Mutations in a minibinder against dihydroneopterin triphosphate 2'-epimerase

The target was dihydroneopterin triphosphate 2'-epimerase.

Target sequence: MTDVTGNHQARVRIKDLLLRAYIGIKEEEINNQQDVLINVCLTYDATDAINENEISAALNYRTITKQIIHHVDGNRFALLERLTHEVLSIVMEHTAVQWAQVEIDKPHALRYAESVSVCLEAHR

Starting binder sequence: GREEREKLHRLRLKFVKLVRKFFRLLRQYKAAGGDEREMEEIVSEAEDAEQEYIDLPNQGITYEQLKKLYERLKRATDEFERRQ

Structure prediction before any mutation:
């Protein structure tokens, strides 16, 4: 939220991060990765980044993305809820993040549905 | 190389997003009173393309294989939109 006093709250979105992940306990799920589509929305105080126009003052969403990719690639998850929670935790470890929401879709999981997703959020 | 992997990844994302778009359009059509039987051939083509994508091995999918699936799904989606 930007106001006339020069304080700038920024909303940052990491949109449609497509990864492959092991999710579930069935034999086919243990042996085969599934597409997951990850969407992150977060807020942070971007006042210094805006006023200074310097990348070092901005939230490093590239690092957040790399951490998410590394974690998903390095682990197996029995539940989509667990994967979603662990991604949210990665985002919230960046102390500049004031609020975050993570939604993760399994777009191919259900024959009769467009998708199934879990959405979790946290405040600092 | 890296450029080829990135190109393939971008196409995978486009395909997955197009799958979601197609079935969102189908749901909207049905919610508006549309008769799915009138679109049966188009729906079958889209379902087949998605199933073939799911059946491809996690490793070794080529850009050419995926491009063919994408084009099939795109044609089905465009035809669905045209008929409305």
């Amino acid at each position: 939220m930007t106001d006339v006093t020069g304080n700038h709250q920024a909303r940052v979105r990491i949109k449609d991060l497509l990864l492959r992940a092991y999710i579930g306990i069935k034999e086919e799920e243990i042996n085969n990765q599934q597409d997951v589509l990850i969407n992150v929305c977060l807020t942070y105080d971007a006042t210094d980044a805006i006023n200074e126009n310097e990348i070092s003052a901005a939230l490093n969403y590239r690092t957040i993305t790399k951490q998410i990719i590394h974690h998903v690639d390095g682990n197996r998850f029995a539940l989509l809820e667990r994967l979603t929670h662990e991604v949210l935790s990665i985002v919230m470890e960046h102390t500049a993040v004031q609020w975050a929401q993570v939604e993760i879709d399994k777009p191919h999981a259900l024959r009769y549905a467009e998708s199934v997703s879990v959405c979790l959020e946290a405040h600092r | 190389g890296r450029e080829e992997r990135e190109k393939l990844h971008r196409l995978r994302l486009k395909f997955v997003k197009l799958v979601r778009k197609f079935f969102r359009l189908l749901r909207q059509y049905k919610a508006a009173g549309g008769d799915e039987r009138e679109m049966e051939e188009i729906v079958s083509e889209a379902e087949d393309a998605e199933q073939e994508y799911i059946d491809l091995p996690n490793q070794g999918i080529t850009y050419e294989q995926l491009k063919k699936l994408y084009e099939r799904l795109k044609r089905a989606t465009d035809e669905f939109e045209r008929r409305q």

All structures and effects on binding described here were computed by a predictive model, and none was measured in a laboratory.

1. The starting binder served as the first reference, the best design so far. The first mutation was E47F, in the binder's second helix, where E47 had no lasting contact with the target. It was predicted to strengthen binding, and this design became the reference. F47 lay against target R111 and Y112, so the aromatic ring probably supplied a packing surface for this loop that glutamate could not.

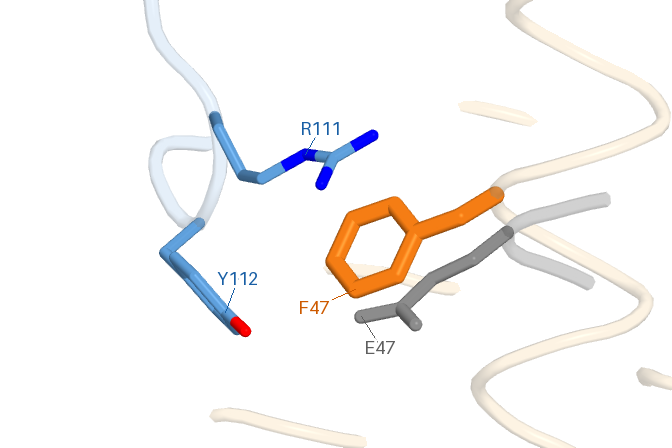
E47F beside target R111 and Y112, with the old side chain in gray, the new one in orange and target residues in blue. Each close-up shows one of several predicted models, with close polar atoms joined by dashes; a bond that most other predictions lack is treated as absent in the text.

2. R20M replaced a first-helix arginine that touched target L37, P107 and E114 and formed salt bridges with D105 and E114. Predicted binding strengthened, and the mutation was carried forward. M20 kept the packing without the salt bridges, which suggests that an uncharged chain suited the nonpolar L37 and P107 better. Elsewhere, binder L13 reached target D16 and binder R24 reached E114, while binder R27 and N58 lost their links to target E114 and Q33, respectively.

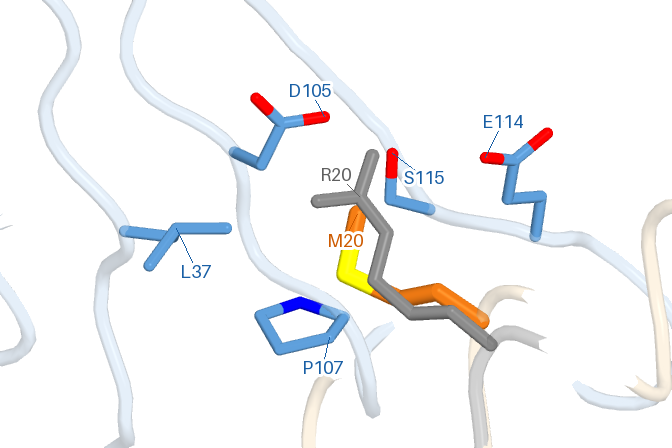
R20M among target L37, D105, P107, E114 and S115.

3. E36D shortened a second-helix glutamate that only grazed target Y112. Binding was predicted to stay about the same, so the reference stood. D36 made no regular contact with the target, and the marginal one it gave up had apparently contributed little.

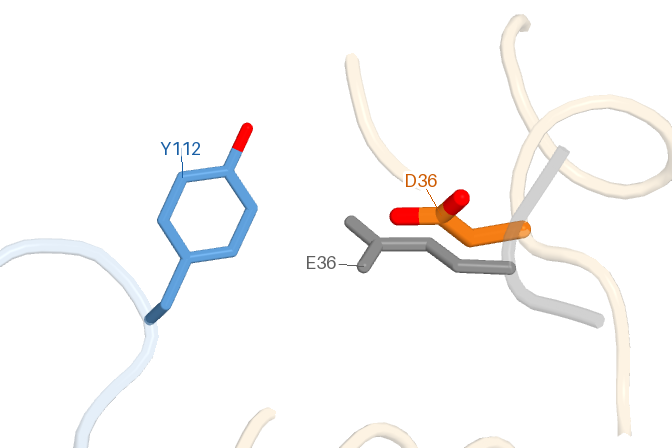
E36D and target Y112.

4. In the first helix, L13E put a negative charge in place of a leucine resting against target D16 and L18. This was predicted to weaken binding greatly and was not kept. E13 still touched L18 but no longer D16. Repulsion from that aspartate, together with a poorer nonpolar match to L18, was the likely cause.

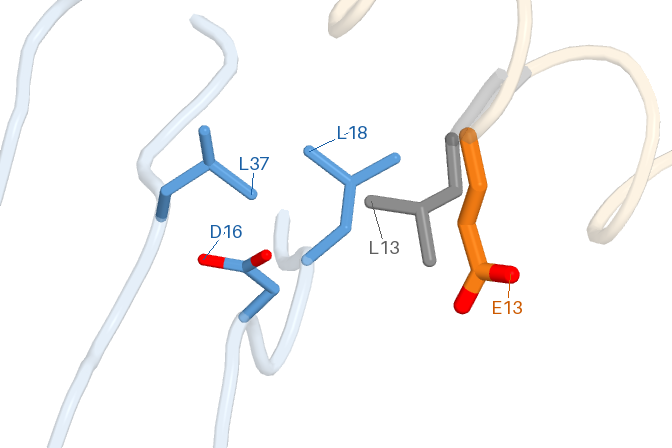
L13E with target D16, L18 and L37.

5. I54Y exchanged a second-helix isoleucine, which leaned on target H108, for a larger aromatic residue. The model predicted weakened binding, and I54 stayed. Despite its size, Y54 found no stable contact with the target. The long, rigid ring probably could not occupy the spot that the compact isoleucine had filled.

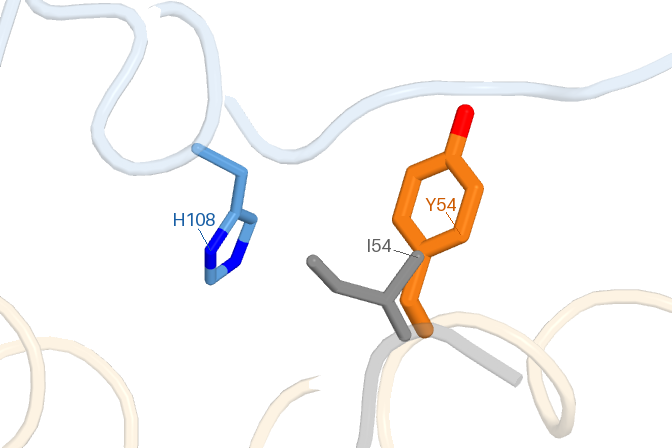
I54Y and target H108.

6. The next design combined R2E and K14A, at first-helix positions that did not engage the target. Together they were predicted to leave binding essentially unchanged, and neither was retained. E2 and A14 also stayed out of the interface, which probably explains why the shift in charge mattered so little.

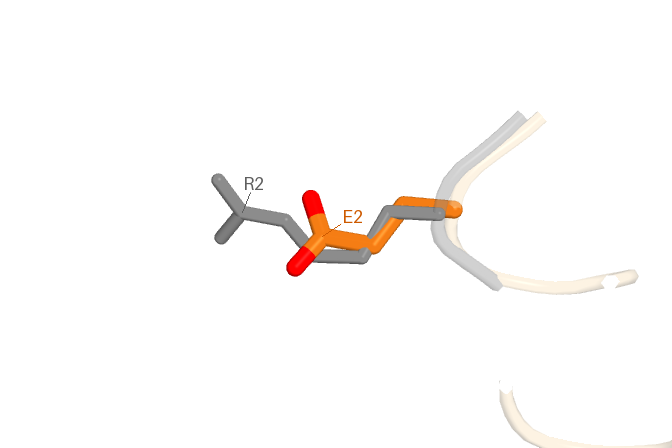
R2E, with no target residue near enough to be shown.

7. Y53H altered a second-helix tyrosine that hydrogen-bonded to target R20 and D35 and nestled against D35 and H108. Binding was predicted to weaken, so the reference kept Y53. H53 only brushed these residues, presumably because histidine lacked the reach of the tyrosine ring and its hydroxyl. A salt bridge appeared between binder R12 and target D35 but evidently did not make up the loss.

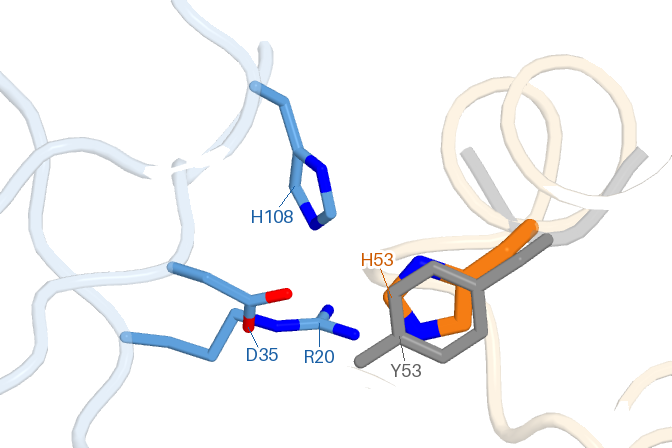
Y53H with target R20, D35 and H108.

8. K17N placed a short, neutral amide in the first helix, where K17 had lain along target D16 and formed a salt bridge with it. The mutation was predicted to weaken binding and was dropped. N17 made only glancing contact with target D16 and L37. Both the length and the positive charge of lysine probably helped it pair with the aspartate.

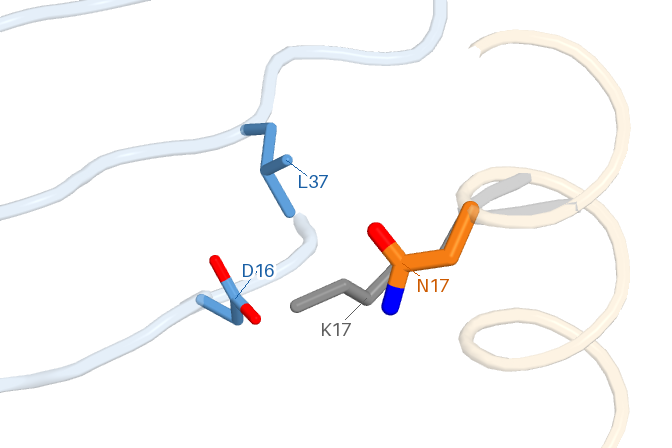
K17N with target D16 and L37.

9. F23K swapped a first-helix phenylalanine, which sat against target Y112, for lysine. This design was predicted to strengthen binding and became the reference. K23 hydrogen-bonded to the backbone of target P107 and L110 and ran alongside R111, A113 and E114. Backbone carbonyls in a loop are often free to accept hydrogen bonds, and satisfying them was the likely benefit. Binder V19 also gained contact with target H108, while F47 lost its contact with Y112.

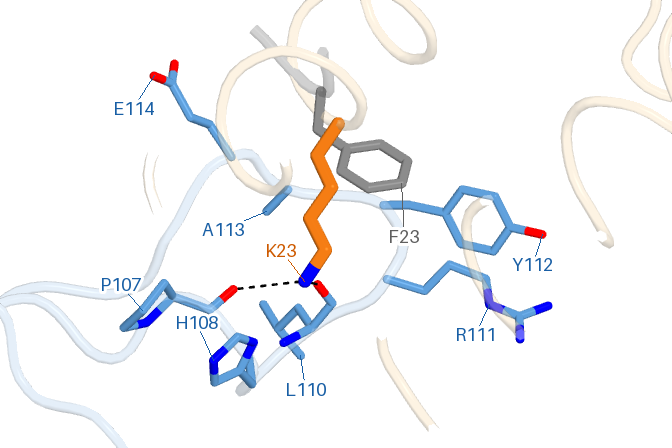
F23K with target P107, H108 and the stretch from L110 to E114.

10. E36V changed the second-helix glutamate that, in the current reference, touched target Y112 and hydrogen-bonded to it. No appreciable change in binding was predicted, and E36 remained. V36 fell out of contact, but binder F47 regained Y112. That may have compensated, or the hydrogen bond may simply have been worth little.

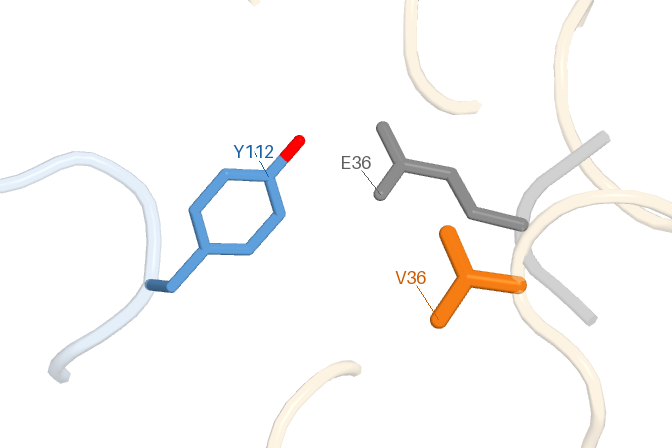
E36V and target Y112.

11. R24M and F47K were made together. In the first helix, R24 had packed against target E114 and formed a salt bridge with it, while F47 in the second helix had rested on R111. The pair was predicted to weaken binding sharply and was discarded. M24 scarcely reached E114, K47 touched R111 and Y112, and binder V19, L26 and E36 lost interactions with target H108 or Y112. The missing salt bridge and a positive charge beside R111 were both plausible causes, but this design could not separate them.

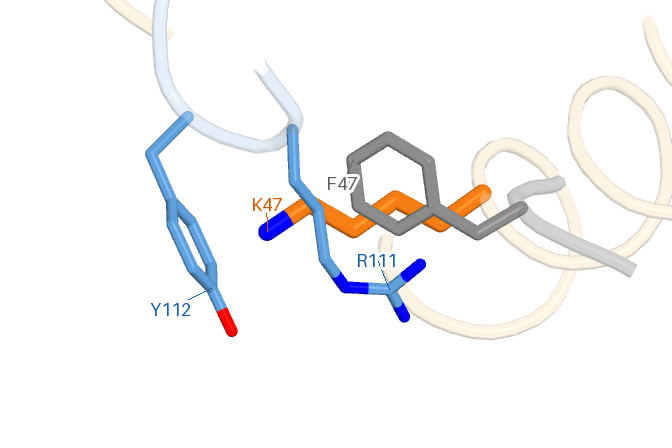
F47K with target R111 and Y112.

12. V19A trimmed a first-helix valine in contact with target H108. Predicted binding held about level, leaving the reference in place. A19 no longer engaged the target, while binder E50 settled against H108 and F47 against Y112. The valine's contact seemed either minor or easily replaced.

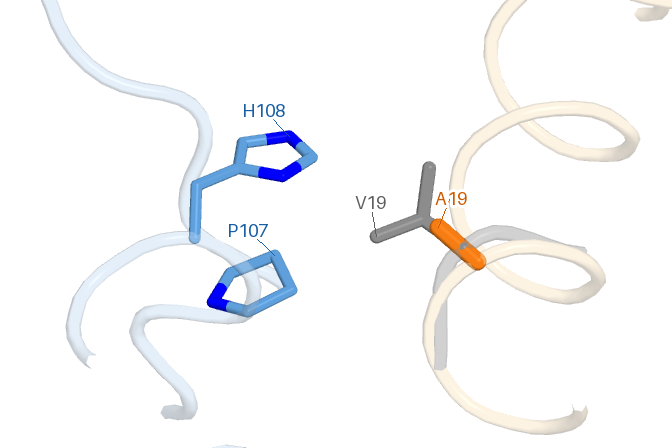
V19A with target P107 and H108.

13. R27K and K30R exchanged basic residues along the first helix, where R27 had a salt bridge to target E114 in the current reference and K30 just skimmed Y112. Binding was predicted to be much the same, and neither mutation was adopted. K27 lost the salt bridge, whereas R30 made fuller contact with Y112. The effects may have cancelled, or both may have been small.

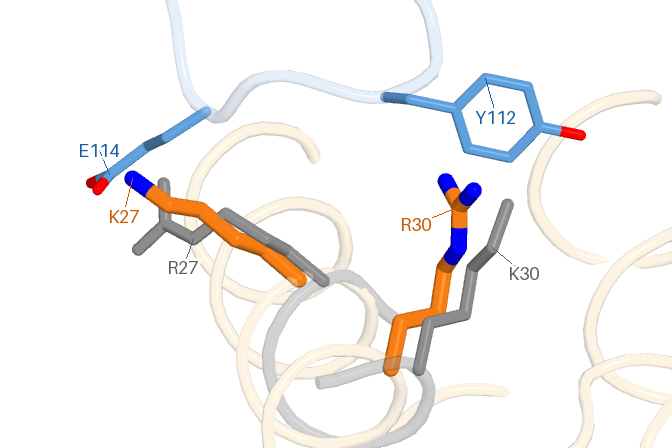
K30R and R27K with target Y112 and E114.

14. V16L enlarged a first-helix valine seated against target L18 and P107. The mutation was predicted to weaken binding, so V16 was retained. L16 kept P107 but left L18 for L37 and H108. Binder M20 lost its own contact with L37, although E50 gained packing against H108. The longer leucine probably fitted this spot less well and crowded its neighbor.

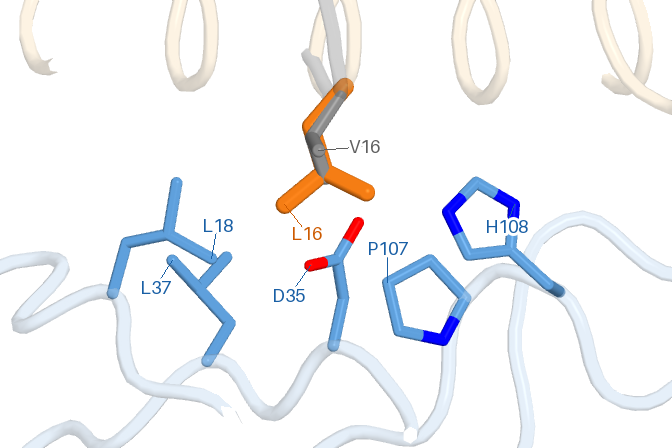
V16L among target L18, D35, L37, P107 and H108.

15. Q28E added a negative charge to the first helix, at a glutamine with no persistent target contact. The prediction showed binding neither strengthened nor weakened to any real extent, and the reference was unchanged. E28 likewise had no partner on the target, so its charge presumably had little to act on.

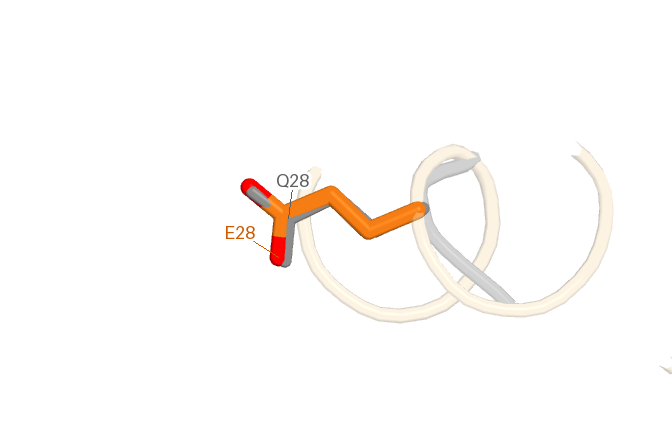
Q28E, with no target residue close enough to appear.

16. L13Q introduced a neutral polar side chain at the first-helix leucine that touched target D16 and L18. Binding was predicted to weaken, and the design was set aside. Like E13, Q13 kept L18 and lost D16, but the penalty was smaller. The comparison suggested that losing nonpolar surface was costly in itself and that a negative charge added to the cost.

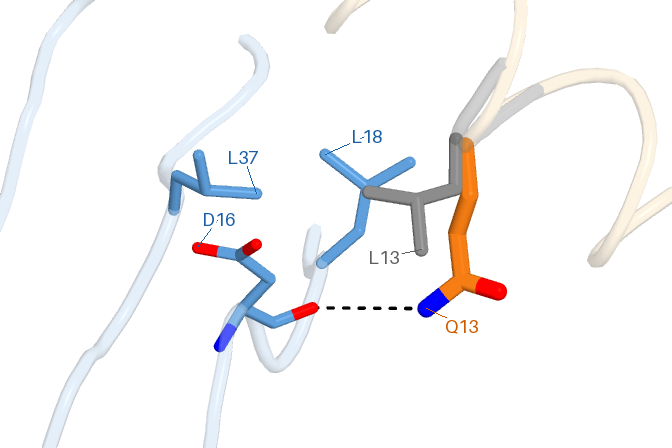
L13Q with target D16, L18 and L37.

17. L13W replaced the same leucine, against target D16 and L18, with a bulky aromatic residue. It was predicted to leave binding about where it was, so L13 stayed. W13 preserved both contacts and hydrogen-bonded to the backbone of D16, while binder V16 gained target D35 and L37. The position seemed to accept a larger, mostly nonpolar group, though the added contacts brought no evident benefit.

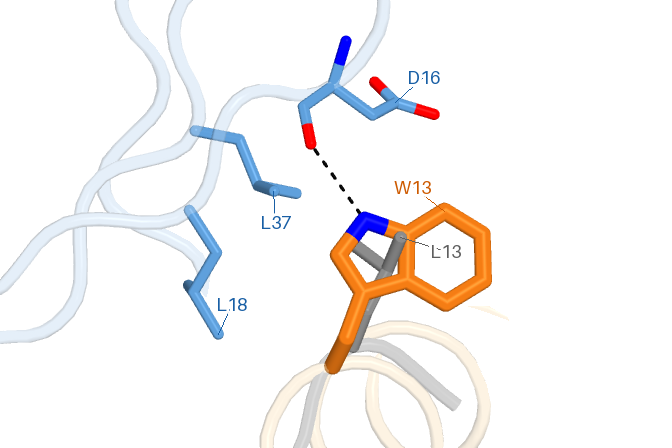
L13W with target D16, L18 and L37.

18. K30L in the first helix was paired with P57S in the second. K30 had made only faint contact with target Y112, and P57 had no consistent partner. The combination was predicted to strengthen binding and became the reference. L30 packed against Y112, and S57 lightly touched target R20. Binder N58 gained packing and a hydrogen bond with target N32, and E50 moved against H108 as V19 left it. Leucine may have suited the tyrosine ring, and removing proline may have let N58 reposition, but neither mutation was tested alone.

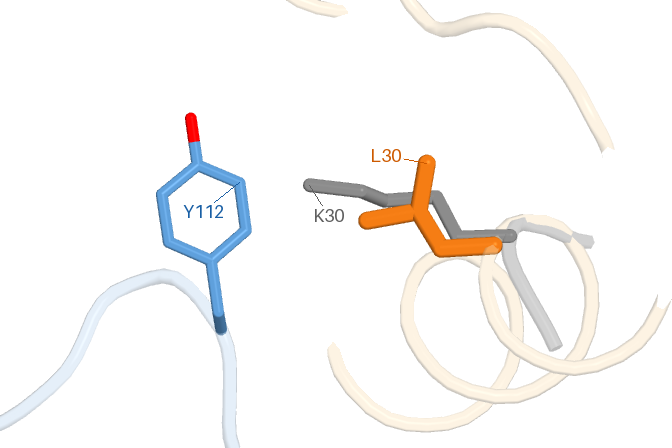
K30L and target Y112.

The best design overall carried R20M, F23K, K30L, E47F and P57S. It was predicted to bind far more strongly than the starting binder, and its interface was modelled with confidence.

Final binder sequence: GREEREKLHRLRLKFVKLVMKFKRLLRQYLAAGGDEREMEEIVSEAFDAEQEYIDLSNQGITYEQLKKLYERLKRATDEFERRQ

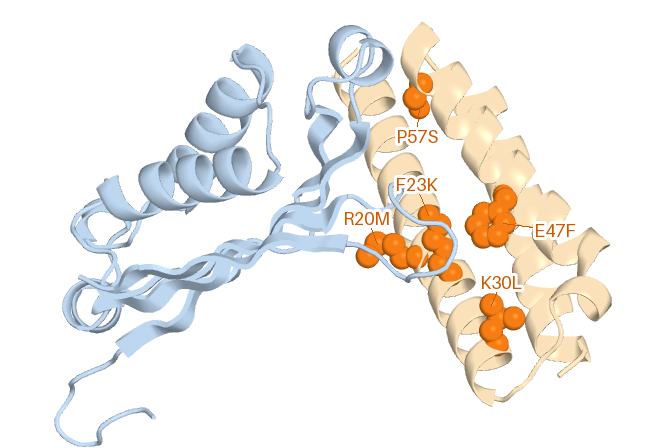
The whole final complex, with the target in pale blue, the binder in pale orange and the side chains that differ from the start as orange spheres.

Against the target's nonpolar patch of L18, L37 and P107, the predictions favored hydrophobic binder residues of suitable size: leucine or tryptophan at position 13, valine over leucine at 16, and methionine over arginine at 20. Around this patch they favored long side chains able to reach polar partners, with binder K17 pairing with target D16, K23 bonding to the backbone of P107 and L110, and Y53 bonding to D35. Along the target loop, they preferred isoleucine to tyrosine at binder position 54 beside H108, and phenylalanine to glutamate at 47 beside R111. Support for binder R24 opposite target E114, for L30 on Y112 and for S57 came only from paired mutations.

The predictions argued against a polar or, especially, acidic residue at binder position 13, the shorter replacements tried at 17 and 53, extra bulk at 16 and 54, and R24M combined with F47K. The mutations tried at binder positions 2, 14, 19, 27, 28 and 36 made little predicted difference.